Student: The target is an HTH cro/C1-type domain-containing protein from Anaerococcus: MKINSLKIKMIMLEKGYNNGTLADKMGSTRQWLGAVLNRGHATMNYISKLAKALDVEPKEIIKPED

The starting design is an antibody Fv: VH: QVQLVQSGAEVKKPGSSVKVSCKASGGISSSSIISWVRQAPGQGLEWMGWIFASRGLKNYAQKFQGRVIITADESSNTAYMELNSLKSEDTAVYYCAKTNISSLRDLLQHGVTGFGIWGQGTMVTVSS VL: DIVLTQTPLSLPVSLGDQASISCRSSQSSQSSSGNNQPHWYLQKPGQSPKLLIYKVSNRASGVPDRFSGSGSGTDFTLKISRVEAEDLGVYFCSQYNRIFITTFGAGTKLELK

Computed backbone of the complex, before any changes:
Amino acid sequence: MKINSLKIKMIMLEKGYNNGTLADKMGSTRQWLGAVLNRGHATMNYISKLAKALDVEPKEIIKPED
Amino acid sequence: QVQLVQSGAEVKKPGSSVKVSCKASGGISSSSIISWVRQAPGQGLEWMGWIFASRGLKNYAQKFQGRVIITADESSNTAYMELNSLKSEDTAVYYCAKTNISSLRDLLQHGVTGFGIWGQGTMVTVSS
Amino acid sequence: DIVLTQTPLSLPVSLGDQASISCRSSQSSQSSSGNNQPHWYLQKPGQSPKLLIYKVSNRASGVPDRFSGSGSGTDFTLKISRVEAEDLGVYFCSQYNRIFITTFGAGTKLELK
Repeated sequence: MKINSLKIKMIMLEKGYNNGTLADKMGSTRQWLGAVLNRGHATMNYISKLAKALDVEPKEIIKPED
Repeated sequence: QVQLVQSGAEVKKPGSSVKVSCKASGGISSSSIISWVRQAPGQGLEWMGWIFASRGLKNYAQKFQGRVIITADESSNTAYMELNSLKSEDTAVYYCAKTNISSLRDLLQHGVTGFGIWGQGTMVTVSS
Repeated sequence: DIVLTQTPLSLPVSLGDQASISCRSSQSSQSSSGNNQPHWYLQKPGQSPKLLIYKVSNRASGVPDRFSGSGSGTDFTLKISRVEAEDLGVYFCSQYNRIFITTFGAGTKLELK
């Protein structure tokens, strides 16, 4: 599933997260979250954890097809 | 008054690179986004990308992904656009444009809005 | 991809005419939270573009009130109530999408008959 990495980074900045603090909140690692944001795709399970940690709906951070 | 002053016209050969500068006379503030837009002769406007230097964010149009590098030097109040592997189709006037945002929340909700201040343009000619 | 379709591509007028320029967005199928998407620019010959209208209907600073923007959904309009010589040039609409890409319409040339 393609994710909107730029939007995720903006939400992180607005809410005061870095990769480490967000990864801790979602039960991931800083390195894994960094890799996910760099490659721009993740599983729906990871996207759900990420959205929950950011307090947004999953559809807000999924990259639309068009 | 804020002005954007761009570097001078350039003539380039196919396969080379060009780096256009854009100096903001009022400075690049923490709320400033610099965008790059080009216009081929007799054609419309084509967005290339933007940089939000103070936040370390940038985005490129997919057409230019892998060929364009947009950077900024806040200490010199200058943004740069580098376009690699030039082709004759890259012959155009290249503009920088500035917009300010009130917050990241506003950017997230409404995006990069209207380009209120434009540079004078830089003609880049690519000829064999 | 978002496509902005401007009509007409060329609009011949006499001074004092009312002019109307249309911008239609292909993104009607995309979910968007913002309703103030299109911006309008005027580019006079040999000049950089200038912002006229932002977020559908808001005039930029120093823009005369003979310029107005309207529309919703996918259909947007720029109107000039009485065309003056300084209004001649090419008009572009633009839109920002939720993946942070700006798209421009192809332009409408406002020119004398």

Where do they meet?

Tutor: All structures and outcomes here are computed predictions, not measurements. Numbering runs sequentially along each chain. The site centers on a helical stretch bearing target L6, K7, M10, I11, L13 and E14, covered by the antibody's CDR-H2, CDR-H3 and CDR-L3 loops. CDR-L3 also reaches target loop residues N4, K63 and P64.

Student: What does heavy-chain L to Q at position 57 do?

Tutor: It is expected to hurt, so the starting design remains the current lead. The leucine rests against target M10 and L13, and the mutant cannot be placed reliably. A polar amide probably suits that greasy patch poorly.

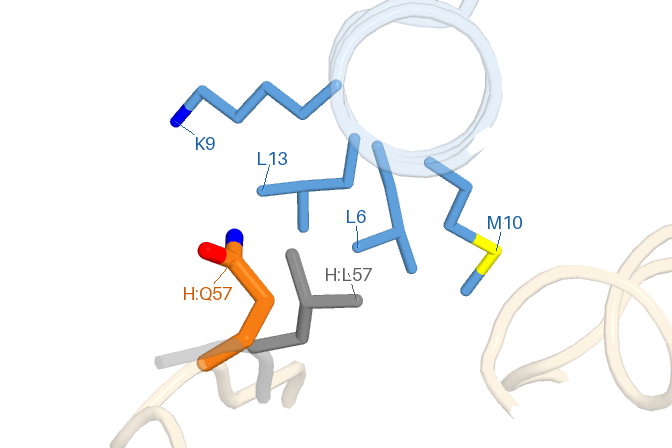
Heavy-chain L to Q at position 57 is overlaid on the earlier pose, with the old side chain gray, the new orange, and target L6, K9, M10 and L13 blue. Only one of the repeated predictions is pictured each time, with dashes for its possible hydrogen bonds; the description keeps to bonds found in a majority of the models.

Student: And heavy-chain I to V at position 101?

Tutor: This mutant outperforms in silico and becomes the current lead. Neither side chain touches the target consistently, so contacts don't explain the gain.

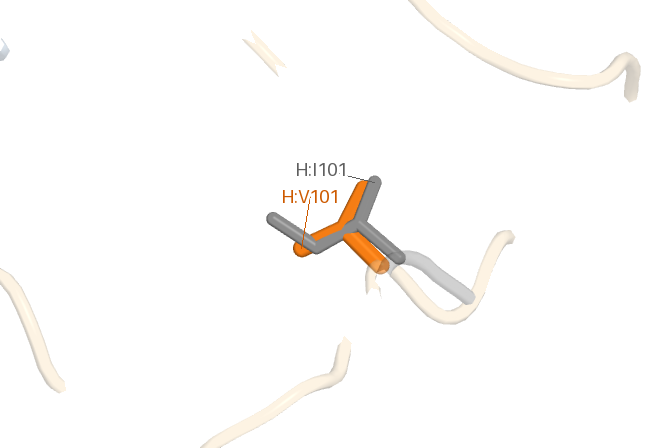
Heavy-chain I to V at position 101 is shown.

Student: How about heavy-chain L to I at position 108 with light-chain F to Y at position 100?

Tutor: The calculation favors the pair, and both carry forward. The isoleucine keeps leucine's contacts with target K7, M10 and I11 and adds E14. The tyrosine, like phenylalanine, lies against target L6, K7 and M10. These conservative changes may refine the fit, but neither can be credited alone.

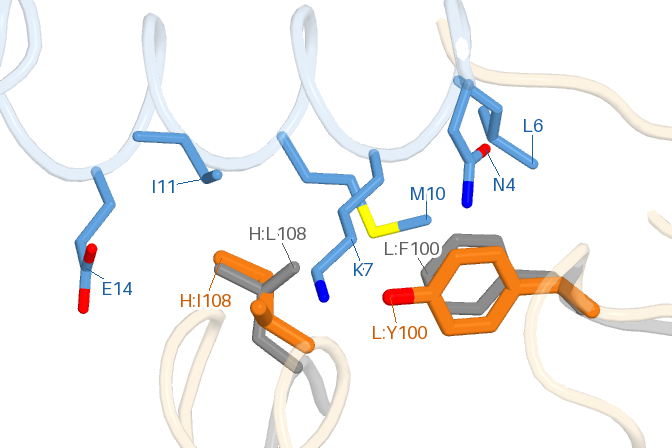
Heavy-chain I108 and light-chain Y100 replace L and F near target L6, K7, M10, I11 and E14.

Student: What about heavy-chain R to Y at position 55, K to R at 58, N to F at 59 and L to W at 104?

Tutor: They are strongly disfavored by the calculation and dropped. In the current lead, heavy-chain R55 and K58 only graze the target, while N59 meets target L6 and heavy-chain L104 meets target L13 and E14. No dependable pose emerges, perhaps because the new rings crowd the helix.

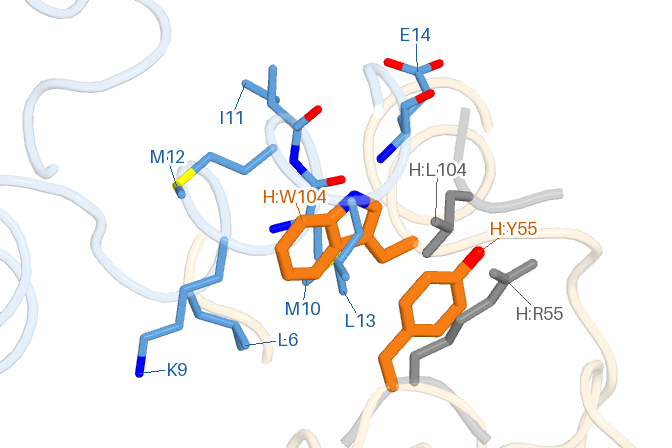
Heavy-chain W104 and Y55 overlay L and R in the earlier pose, near target L13 and E14.

Student: Suppose we combine heavy-chain L to D at position 104 with light-chain I to L at 99 and Y to T at 100?

Tutor: Binding is much less likely, by the model, so the current lead stays. The mutant's placement is uncertain, but aspartate would put negative charge beside target E14, and threonine removes the ring covering target L6, K7 and M10. The swap beside target K63 and P64 looks milder.

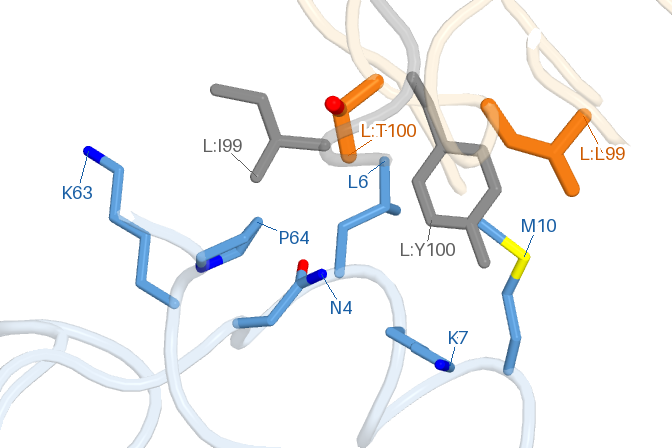
Light-chain L99 and T100 overlay I and Y in the earlier pose, near target L6, K7, M10, K63 and P64.

Student: And heavy-chain I to H at position 108, with light-chain I to L at 99 and Y to L at 100?

Tutor: This set underperforms badly in silico and is discarded, with no trustworthy pose. Polar histidine may suit target M10 and I11 less than isoleucine does, and leucine may not replace tyrosine's broad face against the helix.

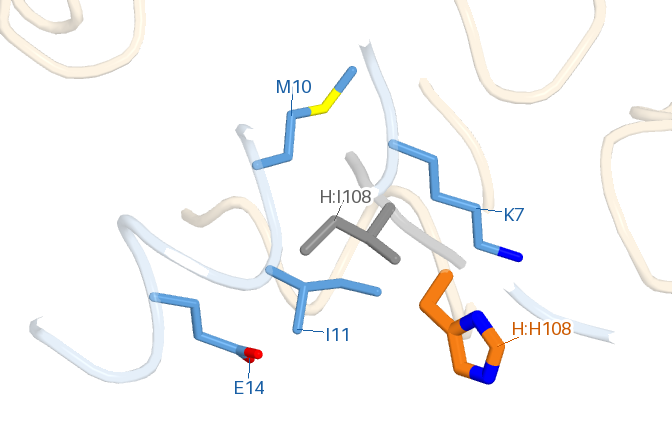
Heavy-chain H108 overlays I in the earlier pose, near target K7, M10, I11 and E14.

Student: What happens with heavy-chain W to L at position 50 and L to T at 107, plus light-chain I to R at 99 and Y to V at 100?

Tutor: They are expected to hurt greatly, and none is kept. The model finds no convincing arrangement. Side chains covering target L6 and M10 shrink, while arginine would bring positive charge near target K63. Lost packing and repulsion are both plausible.

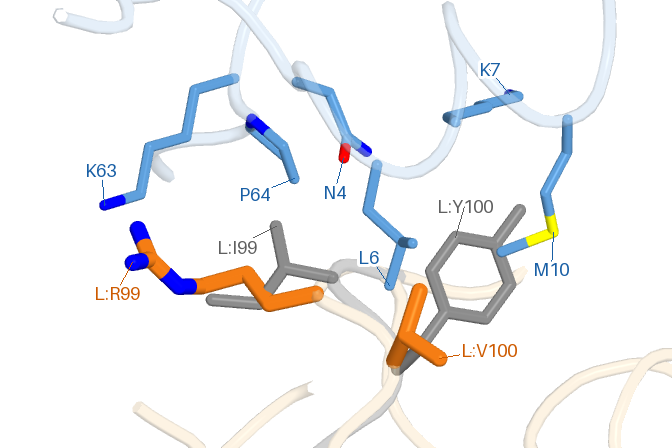
Light-chain R99 and V100 overlay I and Y in the earlier pose, near target L6, M10, K63 and P64.

Student: How do light-chain N to D at position 97 and I to N at 99 fare?

Tutor: The calculation disfavors them, so the current lead stands. Position 97 makes no lasting contact either way. At 99, asparagine keeps target K63 but loses P64, whose nonpolar ring may prefer isoleucine, though the added charge at 97 could also matter.

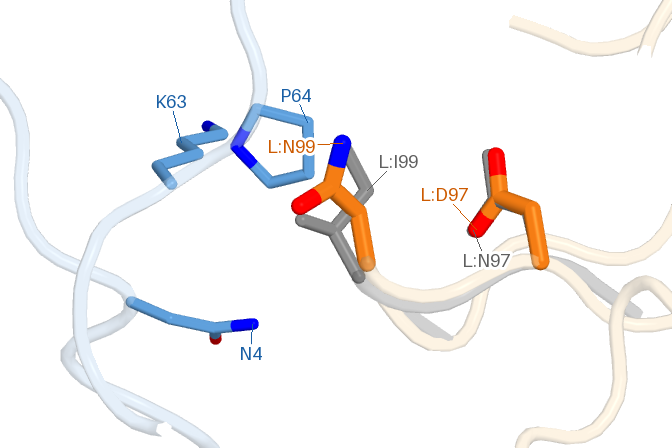
Light-chain D97 and N99 replace N and I near target N4, K63 and P64.

Student: And heavy-chain R to Y at position 55, L to P at 57 and R to E at 105, with light-chain R to T at 98?

Tutor: By the model, this mutant is far less likely to bind, and it is set aside. Its pose is unresolved. Heavy-chain R105 forms a salt bridge with target E14, which glutamate would probably repel. Proline may also distort the loop facing target L6, K9 and L13.

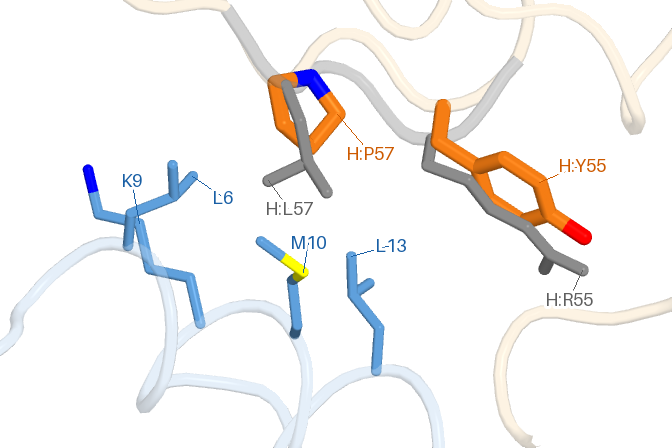
Heavy-chain P57 and Y55 overlay L and R in the earlier pose, near target L6, K9, M10 and L13.

Student: What of heavy-chain I to L at position 108 with light-chain Y to P at 100?

Tutor: The pair heavily underperforms in silico and is dropped, lacking a reliable pose. Leucine at 108 is compatible with the starting interface, so suspicion falls on proline, which removes the aromatic contact with target L6, K7 and M10 and constrains the backbone.

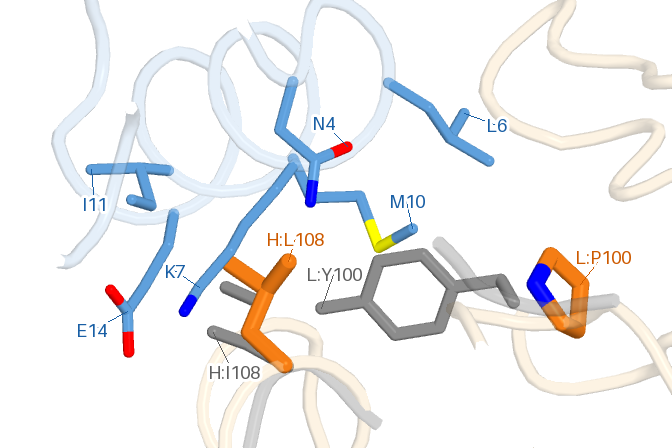
Heavy-chain L108 and light-chain P100 overlay I and Y in the earlier pose, near target L6, K7, M10 and I11.

Student: How about heavy-chain S to L at position 29, with light-chain G to I at 34, R to G at 98 and I to Y at 99?

Tutor: The calculation strongly disfavors them, and the current lead holds. Heavy-chain L29 has no stable contact, and light-chain I34 just brushes target K7. Glycine keeps the backbone hydrogen bond to target N4, and tyrosine meets target N4 and K63, but both positions lose target P64. That loss or altered loop flexibility might contribute, though the contacts don't clearly explain so large a drop.

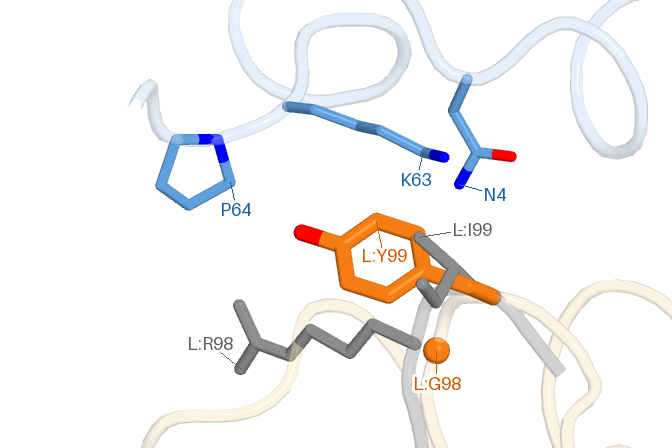
Light-chain G98 and Y99 replace R and I near target N4, K63 and P64.

Student: And heavy-chain I to S at position 28 and S to N at 31, with light-chain R to S at 98?

Tutor: These are expected to help, and all join the current lead. Neither heavy-chain position engages the target steadily. Light-chain S98 keeps the bond to target N4, which uses the backbone and so needs no arginine. Light-chain S98 and I99 both lose target P64, so that contact appears dispensable, and the gain is unexplained.

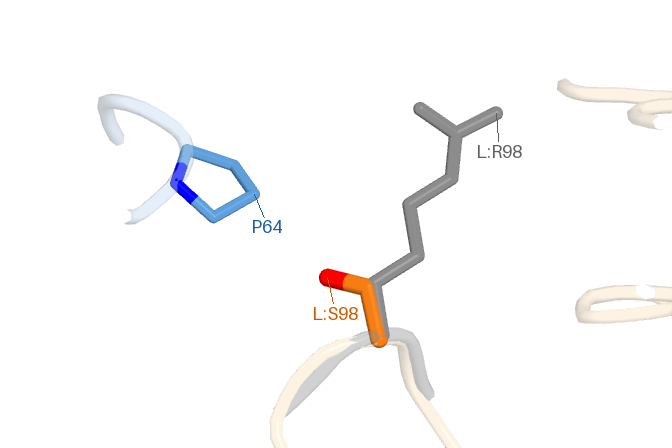
Light-chain R to S at position 98 appears beside target P64.

Student: What does heavy-chain G to D at position 116 do?

Tutor: It performs about the same in silico and isn't adopted. Neither residue has a persistent target contact.

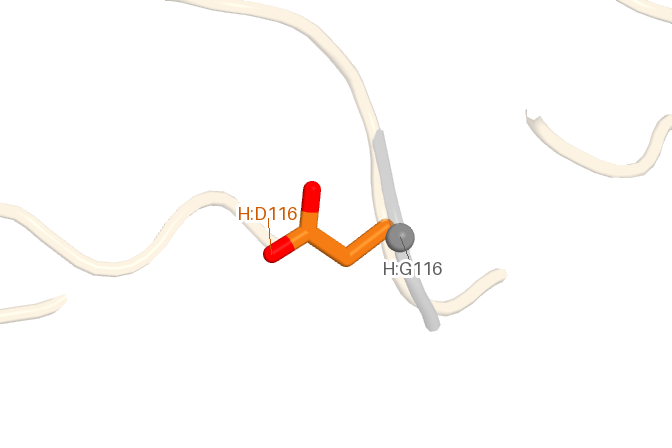
Heavy-chain G to D at position 116 is shown.

Student: And heavy-chain L to Y at position 107?

Tutor: This single mutation is expected to hurt severely and is rejected. Leucine sits against target M10, and with tyrosine the model cannot settle on a pose. The larger, rigid ring probably doesn't fit there.

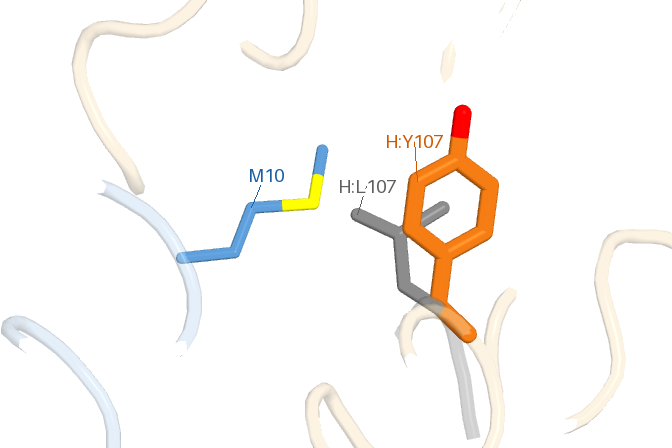
Heavy-chain L to Y at position 107 appears beside target M10.

Student: What about heavy-chain D to A at position 106 with light-chain V to I at 56?

Tutor: The calculation has no clear preference, so the current lead is unchanged. Both positions lack steady contacts before and after.

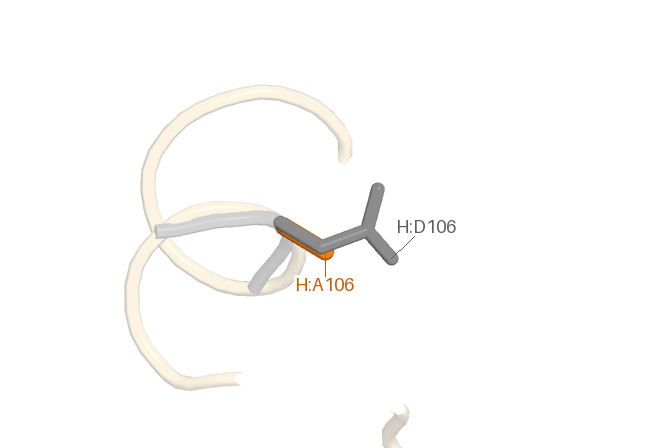
Heavy-chain D to A at position 106 is shown.

Student: How does heavy-chain N to Q at position 59 fare?

Tutor: It is about as likely to bind, by the model, and isn't kept. The longer amide still meets target L6, and heavy-chain L57 picks up target M10 without evident benefit.

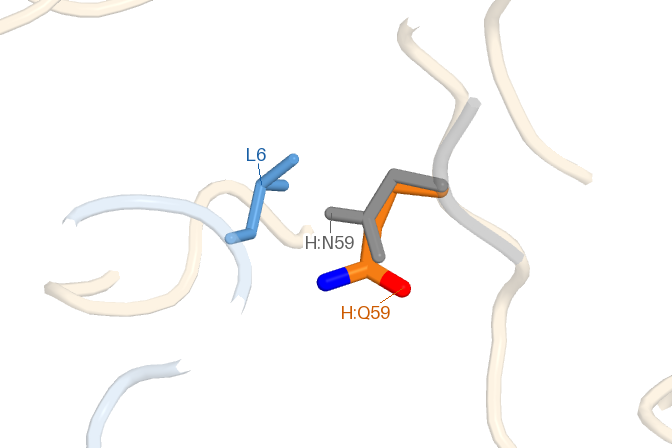
Heavy-chain N to Q at position 59 appears beside target L6.

Student: And heavy-chain K to T at position 58, T to S at 99 and S to K at 102, with light-chain T to I at 102?

Tutor: This mutant is favored by the calculation and becomes the current lead. Position 58 still only skims target L6, and the others make no regular contact. Target M10 gains heavy-chain L57 and loses heavy-chain W50, suggesting an indirect adjustment, but the cause of the gain is unclear.

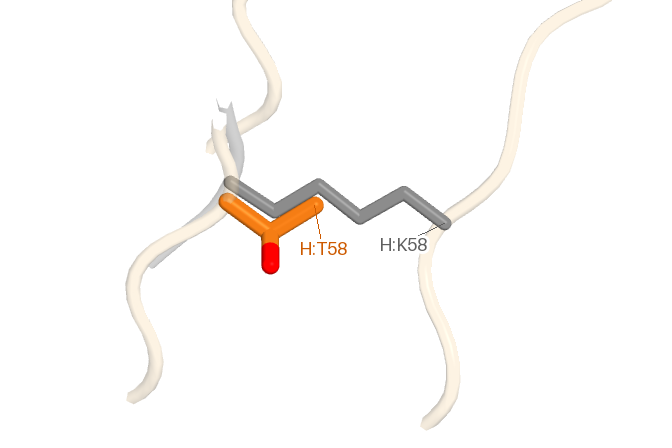
Heavy-chain K to T at position 58 is shown.

Student: What about heavy-chain L to N at position 57 and T to Q at 58, with light-chain I to V at 99?

Tutor: They underperform sharply in silico and are dropped, with no credible pose. Heavy-chain L57 covers target L6, M10 and L13, so asparagine probably shares glutamine's mismatch there. The mutations beside target L6 and K63 may add to it.

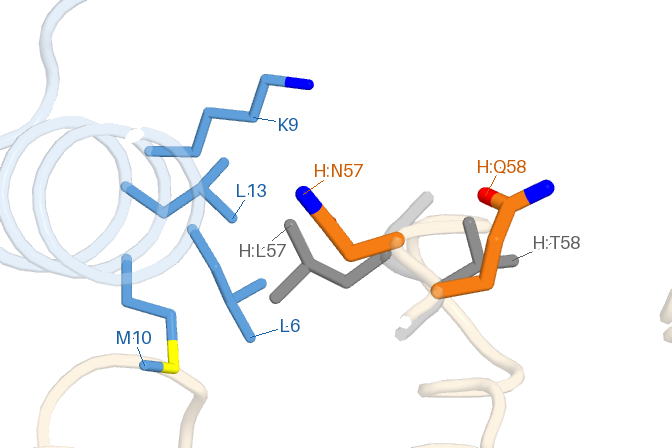
Heavy-chain N57 and Q58 overlay L and T in the earlier pose, near target L6, K9, M10 and L13.

Student: Which design comes out best overall?

Tutor: The current lead, which far outperforms the start in silico and has a confidently predicted interface: VH: QVQLVQSGAEVKKPGSSVKVSCKASGGSSSNSIISWVRQAPGQGLEWMGWIFASRGLTNYAQKFQGRVIITADESSNTAYMELNSLKSEDTAVYYCAKSNVKSLRDLIQHGVTGFGIWGQGTMVTVSS VL: DIVLTQTPLSLPVSLGDQASISCRSSQSSQSSSGNNQPHWYLQKPGQSPKLLIYKVSNRASGVPDRFSGSGSGTDFTLKISRVEAEDLGVYFCSQYNSIYIITFGAGTKLELK

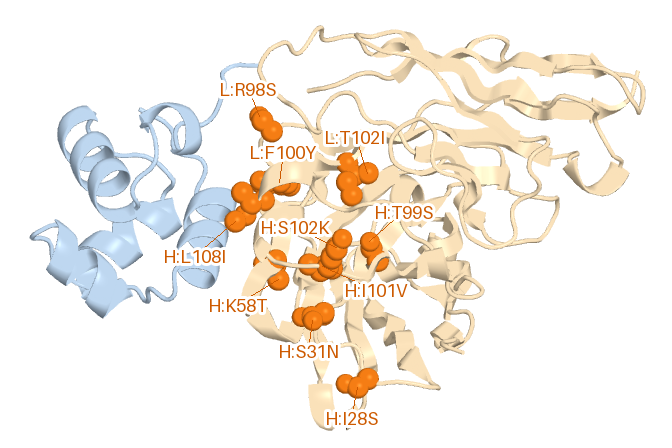
The final complex shows the target in pale blue and the antibody in pale orange, with side chains that differ from the start as orange spheres.

Student: So what does this target want from a binder?

Tutor: The predictions favor closely fitted nonpolar side chains over target L6, M10, I11 and L13, supplied by heavy-chain W50, L57, L104, L107 and I108 and an aromatic ring at light-chain 100. Around them, they favor an amide at heavy-chain 59, heavy-chain R105 beside target E14 (though the final design lacks the salt bridge), the light-chain 98 backbone bonded to target N4, and light-chain I99 against target K63.

The clearest things to avoid are a polar amide at heavy-chain 57 and a bulky ring at heavy-chain 107, each disfavored alone. Acidic residues facing target E14 and loss of the aromatic at light-chain 100 also look unfavorable, though that evidence comes only from combined mutations.